The target is DNA primase from Roseovarius, possibly just one domain of it.

Target sequence: MQRIFALALAALVLPGGALADKAADCAATTGIVADAVNERSGGNTQQGAIDVLTSDEGGIEEKYAPAVPMLVEWVYTLPEDQLNDAVAESFSEACLAHD

Starting nanobody, numbered sequentially rather than by an antibody scheme: QVQLVESGGGPVEAGGSLRLSCAASGRTLSLYALAWFRQAPGKEREFLSVLRWARGKASIADSVKGRFTMSRDPAKITVYLQMNGLKPEDTAVYYCAATKGGYILGLREEDAYDDWGQGTQVTVSS

Predicted starting complex, target first:
Amino acid sequence: MQRIFALALAALVLPGGALADKAADCAATTGIVADAVNERSGGNTQQGAIDVLTSDEGGIEEKYAPAVPMLVEWVYTLPEDQLNDAVAESFSEACLAHD
Amino acid sequence: QVQLVESGGGPVEAGGSLRLSCAASGRTLSLYALAWFRQAPGKEREFLSVLRWARGKASIADSVKGRFTMSRDPAKITVYLQMNGLKPEDTAVYYCAATKGGYILGLREEDAYDDWGQGTQVTVSS
């Protein structure tokens, strides 16, 4: 379920013309997922996480800023007992496996 | 546990430049944040910069913005602090620190960090 969800999200946010940059796109979006997990685990709200990630403090390139709300929303739907390091790792594997 | 080894410190004349290195080992860093701090004699430890390894873009403290930059080299598993326009008041022991997790604004706090290097001395002569 989460693995399929993560793959669909990665396909939706990646530019079609950036297929040659797949590894870079997957790394960047995985970093957003990892940060969303950290923000939620630290007690931030969904909107608070979006705000901080899209600020200068979040360190996200402008190209990926449009993906932030979708990825954060997905992370905030996860069961609390699944909020761990494996979320970002599973997302990365699904992203890299997607054609 | 991430092991951190700083290097590149030493004496430098005012107005000069220096690049510090912090080699990391022991674990995959994909979920880690790495930071630079410094401690001048008689002062509290001061936050300088932080980056999350997966993205590599750094946040720099206002006090050194424009003079200091932070970067990483994924191939060498190393972070750098480039210090330009050095002043005598930059004299301090410079520390590298790492933690897994942590929320973004909390990473400016020294208490957020689990692993610390031994520090490297920078001495800026007038």

All structures and binding effects described here come from computation, not from measurement.

## Design 1: position 105

With phenylalanine in place of Leu105 in the binder's CDR3, computed binding goes down. The leucine lies against the target's Val52 and Glu57, whereas the variant has no reliable pose. A rigid aromatic ring may fit this spot less well, and the starting design remains the parent.

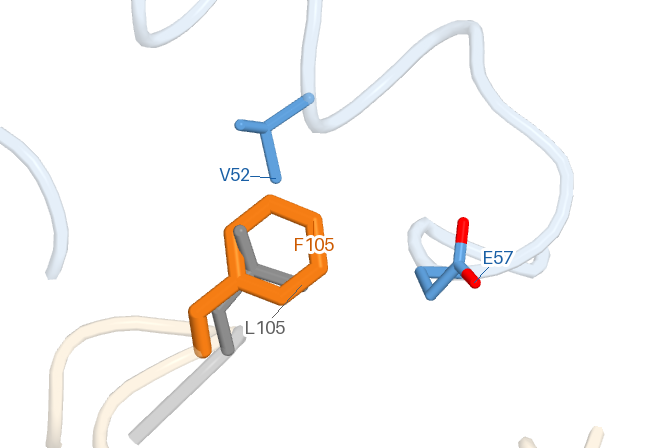
Phenylalanine in place of Leu105 near Val52 and Glu57, with the old side chain gray, the new one orange and target residues blue. Dashes in these pictures mark polar contacts in a single prediction; a bond that most other predictions lack is treated as absent in the text.

## Design 2: position 52

Histidine in place of Arg52, in CDR2, also makes computed binding go down. The arginine packs against the target's Asp35 and forms a salt bridge with it. Histidine is shorter and mostly neutral, so it probably cannot do the same, although the model gives no dependable pose to check.

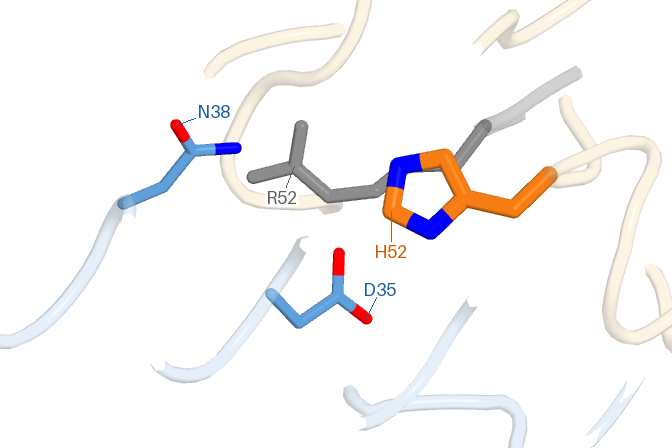
Histidine in place of Arg52, with the target's Asp35 and Asn38.

## Design 3: position 103

Lysine in place of Tyr103, in CDR3, makes computed binding go up sharply. Tyrosine packs only against the target's Glu39. Lysine keeps that contact, adds Gly42 and hydrogen-bonds to the Gly42 backbone, while binder Arg52 loses its packing on Asp35 but keeps the salt bridge. A side chain without the bulky ring may settle more easily against this helix. This design becomes the parent.

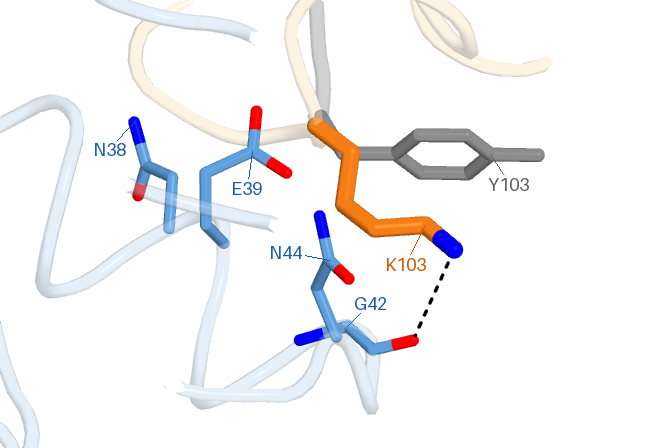
Lysine in place of Tyr103, with the target's Asn38, Glu39, Gly42 and Asn44.

## Design 4: position 52

On the new parent, histidine in place of Arg52 sends computed binding far down. The arginine's salt bridge to target Asp35 is again at stake, and again no convincing pose emerges. The gain at position 103 does not appear to make this arginine dispensable.

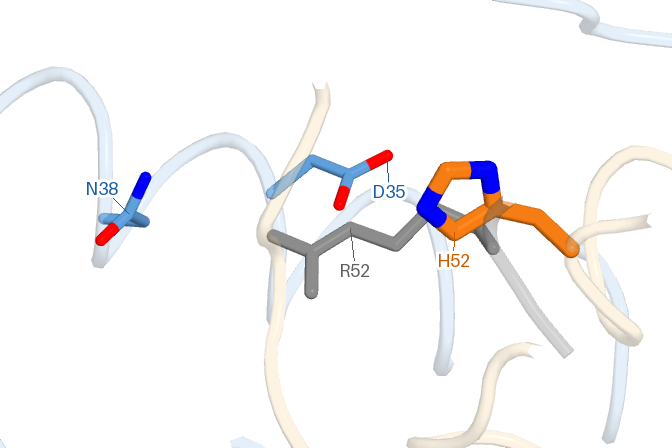
Histidine in place of Arg52, beside the target's Asp35 and Asn38.

## Design 5: positions 55, 102 and 108

This design has lysine in place of Arg55, asparagine in place of Gly102 and serine in place of Arg108, and computed binding goes down steeply. In the parent, Arg55 pairs with the target's Asp35, hydrogen-bonds to the Gly58 backbone and packs against Ile60. Binder Gly102 grazes target Asn38, and Arg108 forms a salt bridge with target Glu57. Serine cannot supply that charge, but with three substitutions and an uncertain pose, the cause stays open.

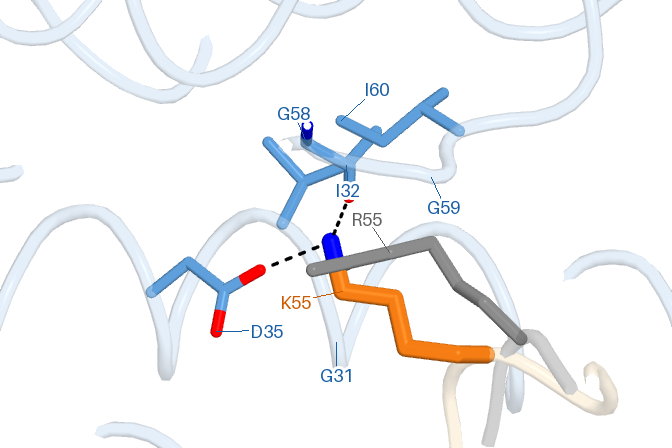
Lysine in place of Arg55, with the target's Gly31, Ile32, Asp35, Gly58, Gly59 and Ile60.

## Design 6: position 103

Computed binding holds about level with threonine in place of Lys103. Threonine still packs against the target's Glu39 and Gly42 but makes no hydrogen bond to Gly42. Elsewhere, binder Ile104 loses contact with Asp35, and Arg108 its salt bridge to Glu57. The result suggests that fit at position 103 matters more than lysine's charge or hydrogen bond. The parent keeps lysine.

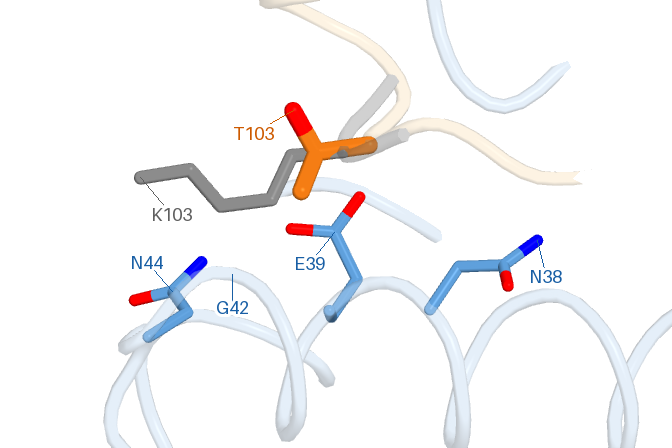
Threonine in place of Lys103, with the target's Asn38, Glu39, Gly42 and Asn44.

## Design 7: position 104

When the binder's CDR3 has leucine in place of Ile104, computed binding goes down. Isoleucine packs against the target's Asp35, Val52, Leu53 and Glu57, and its backbone hydrogen-bonds to Glu39. Leucine keeps the hydrogen bond but loses Asp35 and Leu53. The two isomers branch at different carbons, so this site seems to select for shape as well as hydrophobicity.

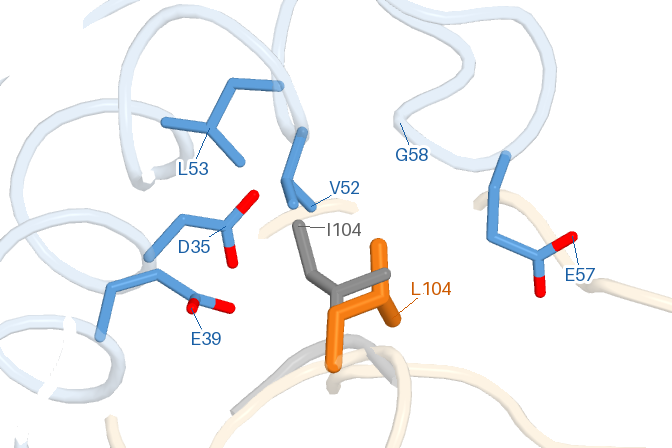
Leucine in place of Ile104, among the target's Asp35, Glu39, Val52, Leu53, Glu57 and Gly58.

## Design 8: positions 31, 102 and 105

Valine in place of Leu31, proline in place of Gly102 and isoleucine in place of Leu105 together make computed binding go far down. In the parent, Leu31 of CDR1 rests on the target's Ala88, Gly102 brushes Asn38, and Leu105 lies against Val52 and Glu57. The variant cannot be placed with confidence. Proline may strain CDR3 and the other two may disturb packing, but their effects cannot be separated.

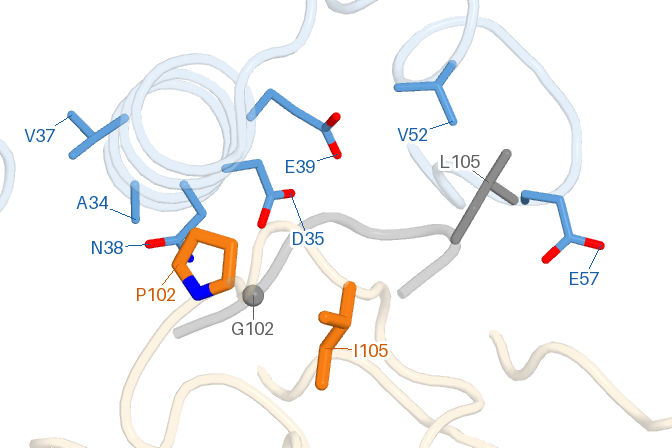
Proline in place of Gly102 and isoleucine in place of Leu105, laid onto the parent's pose near the target's Asn38, Glu39, Val52 and Glu57.

## Design 9: position 102

Computed binding goes up by a large margin with glutamine in place of Gly102. Both residues only skim the target's Asn38, so the local contacts do not explain it. The differences are in CDR2, where Arg52 takes over the hydrogen bond to the target's Gly58 backbone from Arg55. Arg55 now bonds to the backbone of target Ala28 and packs against Gly31. Replacing a flexible glycine may steady CDR3 and so adjust how the whole binder sits. This design is the new parent.

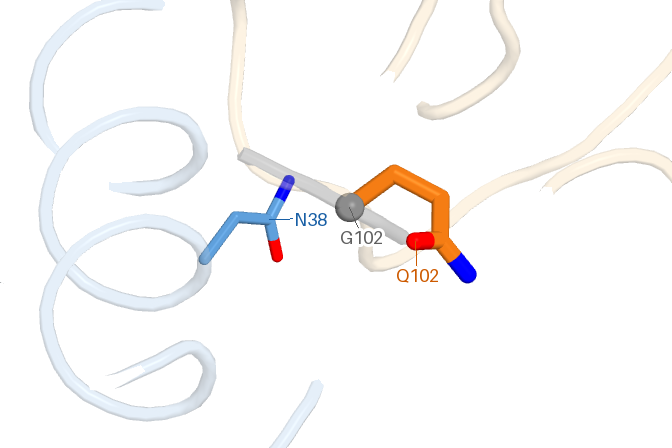
Glutamine in place of Gly102, next to the target's Asn38.

## Design 10: position 52

Lysine in place of Arg52 makes computed binding go down heavily. Lysine keeps the salt bridge with target Asp35 but not the hydrogen bond to Gly58. Binder Leu31 also loses its packing on Asp85, and Arg55 moves its hydrogen bond from target Ala28 to Gly31. Positive charge alone appears insufficient, and arginine's broad, flat guanidinium group may help position the binder.

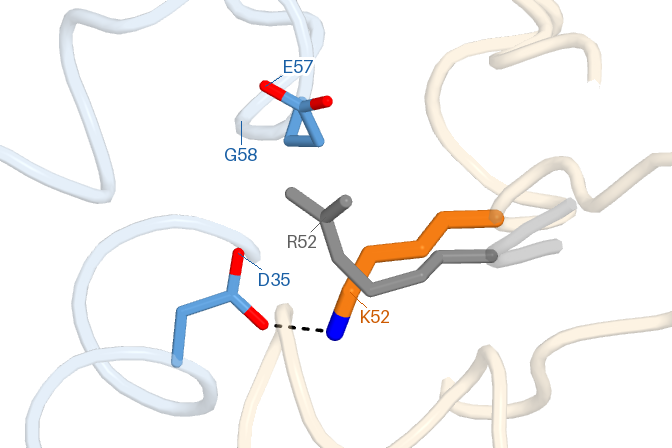
Lysine in place of Arg52, with the target's Asp35, Glu57 and Gly58.

## Design 11: positions 55, 56 and 101

With glycine in place of Arg55, glutamate in place of Gly56 and asparagine in place of Gly101, computed binding goes up. Position 55 gives up its salt bridge to target Asp35, its hydrogen bond to Ala28 and its packing on Gly31, Ile32 and Ile60, leaving only faint contact with Ala27 and Gly31. Position 56 has no lasting target contact before or after. Where binder Gly101 merely brushed Asn38, the asparagine bonds to it through its backbone and packs against Ser41.

In CDR1, Thr28 gains a hydrogen bond to target Glu89, and Leu31 gains packing on Ala34 and Val37. The binder loses the Ser59 bond to Glu57, the Lys103 bond to Gly42 and the Ile104 contact with Leu53. The new contacts seem to outweigh the losses, though no single substitution can take the credit. All three pass into the parent.

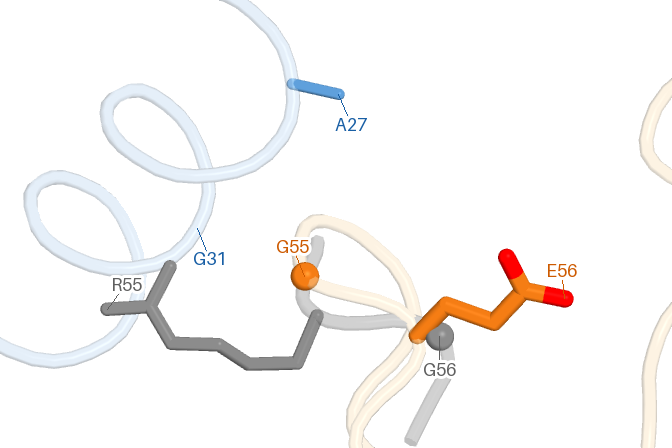
Glycine in place of Arg55 and glutamate in place of Gly56 near the target's Ala27 and Gly31, with the old binder laid onto the new pose.

## Design 12: position 104

In this parent, leucine in place of Ile104 makes computed binding go down sharply. The isoleucine packs against the target's Asp35, Val52 and Glu57 and retains its backbone bond to Glu39, while the leucine variant yields no trustworthy pose. A preference for isoleucine's shape would explain both leucine results.

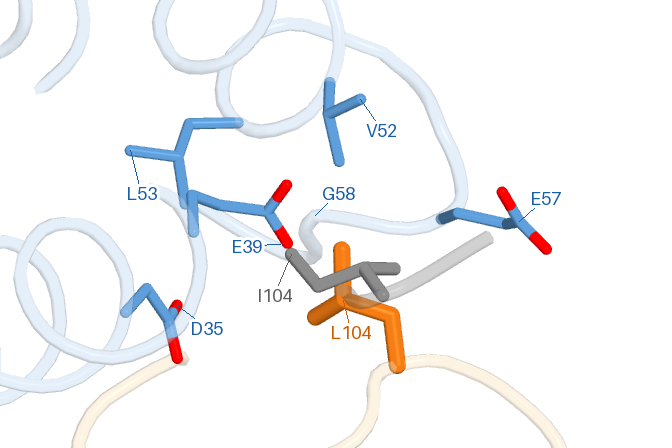
Leucine in place of Ile104, with the target's Asp35, Glu39, Val52, Leu53, Glu57 and Gly58.

## Design 13: positions 30, 52 and 104

Computed binding goes far down with glycine in place of Ser30, proline in place of Arg52 and glutamate in place of Ile104. The parent's Ser30 only lightly meets the target's Ala34, Asp85, Ala88 and Glu89, but the other two are central contacts. Proline cannot reproduce arginine's bonds to Asp35 and Gly58, and glutamate would bring negative charge close to Asp35 and Glu57. Either could be responsible, and the pose is too uncertain to tell.

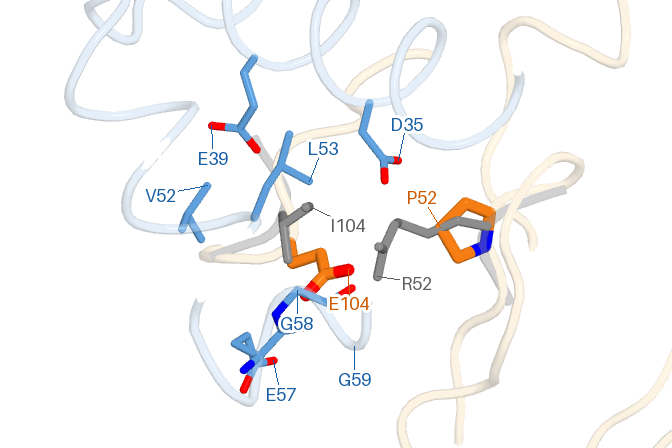
Glutamate in place of Ile104 and proline in place of Arg52, laid onto the parent's pose near the target's Asp35, Glu39, Val52, Glu57 and Gly58.

## Design 14: position 31

Glycine in place of Leu31 sends computed binding a long way down. The leucine packs against the target's Ala34, Val37, Asn84 and Asp85, with a backbone hydrogen bond to Asn38. Glycine holds no stable contact. Hydrogen bonds from binder Thr28 to Glu89, Lys57 to Gly59 and Asn101 to Asn38 also vanish, although Ile104 picks up Leu53 and Gly58. The leucine probably anchors CDR1 between two target helices.

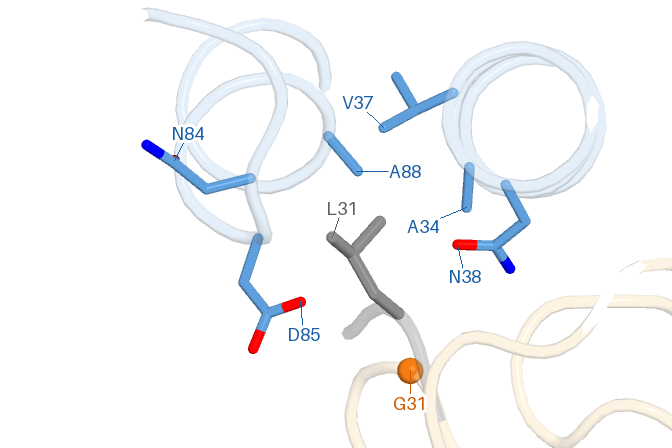
Glycine in place of Leu31, with the target's Ala34, Val37, Asn38, Asn84, Asp85 and Ala88.

## Design 15: positions 103, 105 and 108

The binder here carries arginine in place of Lys103, tyrosine in place of Leu105 and tyrosine in place of Arg108, and computed binding goes down greatly. Arg103 keeps the target's Glu39 and Gly42, trading contact with Asn44 for a hydrogen bond to Gly42. Tyr105 still packs against Val52 and Glu57. Tyr108 replaces the Glu57 salt bridge with packing and a bond to that residue's backbone.

Binder Asn101 and Gln102 gain hydrogen bonds to Asp85 and Asn38, respectively. However, CDR1 loses its hold on Ala34, Val37 and Glu89, and binder Glu56 comes close to the like-charged target Glu61. The combined bulk may tilt the binder, at a cost the added hydrogen bonds do not repay.

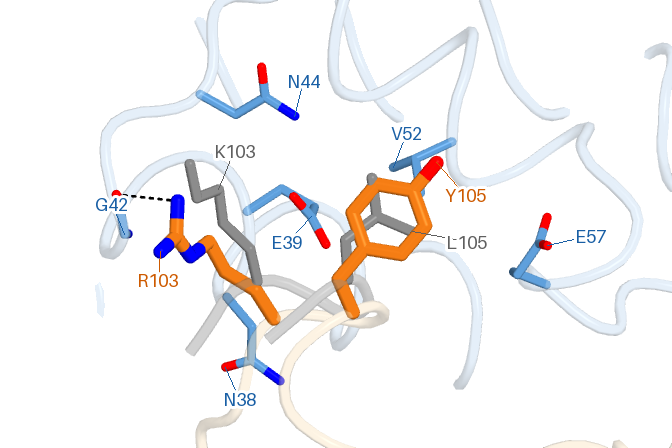
Arginine in place of Lys103 and tyrosine in place of Leu105, with the target's Asn38, Glu39, Gly42, Asn44, Val52 and Glu57.

## Design 16: position 52

Computed binding again goes far down with lysine in place of Arg52. This time lysine makes the same kinds of contact with the target's Asp35 and Gly58 as arginine, but the pose shifts. Binder Asn101 gains a bond to Asp85, and Ile104 reaches Leu53 and Gly58, while Thr28 loses Glu89 and Leu31 loses Ala34 and Val37. Arginine's length and geometry may let it make its bonds without pulling CDR1 out of position.

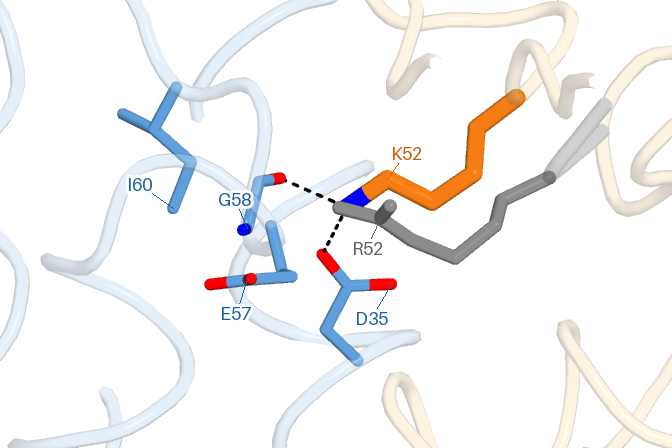
Lysine in place of Arg52, with the target's Asp35, Glu57, Gly58 and Ile60.

## Design 17: position 31

With serine in place of Leu31, computed binding goes down steeply. Of the leucine's contacts, only a slight touch on target Asp85 remains. The binder shifts and loses the same three hydrogen bonds from Thr28, Lys57 and Asn101 as with glycine. A small polar side chain apparently cannot fill the space beside the target's Ala34 and Val37.

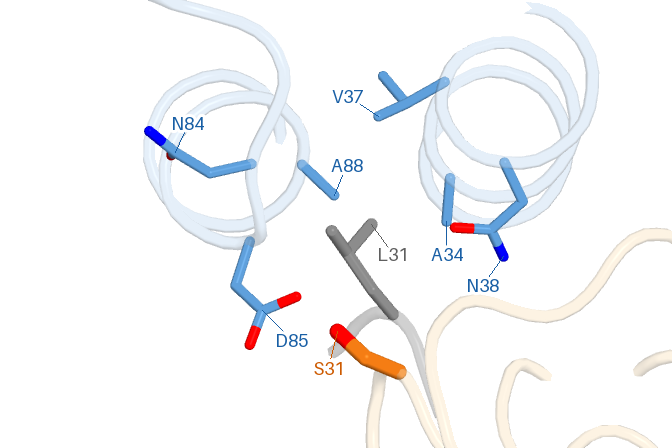
Serine in place of Leu31, with the target's Ala34, Val37, Asn38, Asn84, Asp85 and Ala88.

## Design 18: position 104

Valine in place of Ile104 makes computed binding go down by a wide margin, and the model settles on no firm pose. Valine branches like isoleucine but is one carbon shorter. Packing against the target's Asp35, Val52 and Glu57 therefore seems to need both isoleucine's branching and its reach.

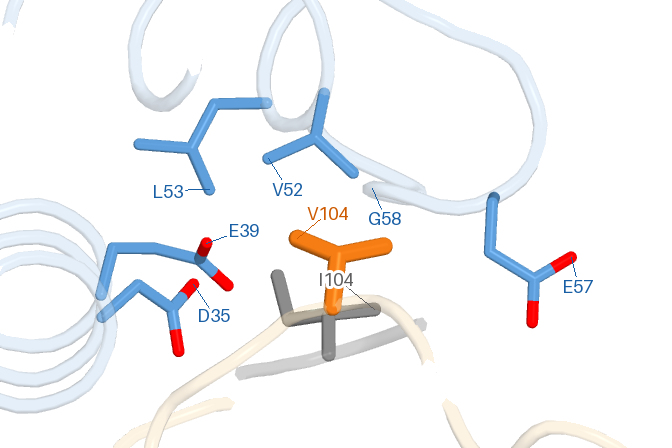
Valine in place of Ile104, laid onto the parent's pose among the target's Asp35, Glu39, Val52, Leu53, Glu57 and Gly58.

## What the predictions favor

Design 11 is the best overall, with a confidently modelled interface and computed binding far above the start. It carries Gly55, Glu56, Asn101, Gln102 and Lys103.

Final sequence: QVQLVESGGGPVEAGGSLRLSCAASGRTLSLYALAWFRQAPGKEREFLSVLRWAGEKASIADSVKGRFTMSRDPAKITVYLQMNGLKPEDTAVYYCAATKNQKILGLREEDAYDDWGQGTQVTVSS

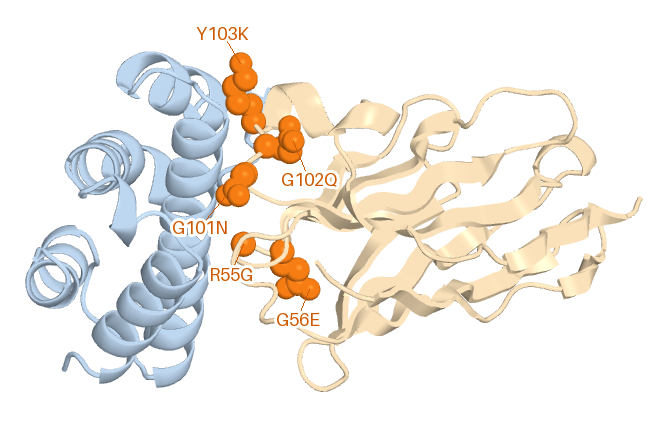
The final complex, with the target pale blue, the binder pale orange and side chains that differ from the start as orange spheres.

The predictions favor a binder that meets this acidic surface with well-placed positive charges and closely fitted aliphatic side chains. Three binder positions stand out. Position 31 wants a hydrophobic side chain such as leucine against the target's Ala34 and Val37. Position 52 wants arginine for Asp35 and the Gly58 backbone. Position 104 wants isoleucine against Asp35, Val52 and Glu57.

Around them, leucine is favored over phenylalanine at 105, glutamine over glycine at 102, and lysine or threonine over tyrosine at 103. Binder Lys100 and Arg108 pair with the target's Asp85 and Glu57, while Thr28, Lys57 and Asn101 add hydrogen bonds, though none of these is tested alone. Arg55 can be given up, at least alongside the substitutions at 56 and 101.

The models argue against small residues at 31, aromatic rings at 103 and 105, and even conservative swaps at 52 and 104. They also warn against substitutions that keep their own contacts but draw CDR1 away from the target.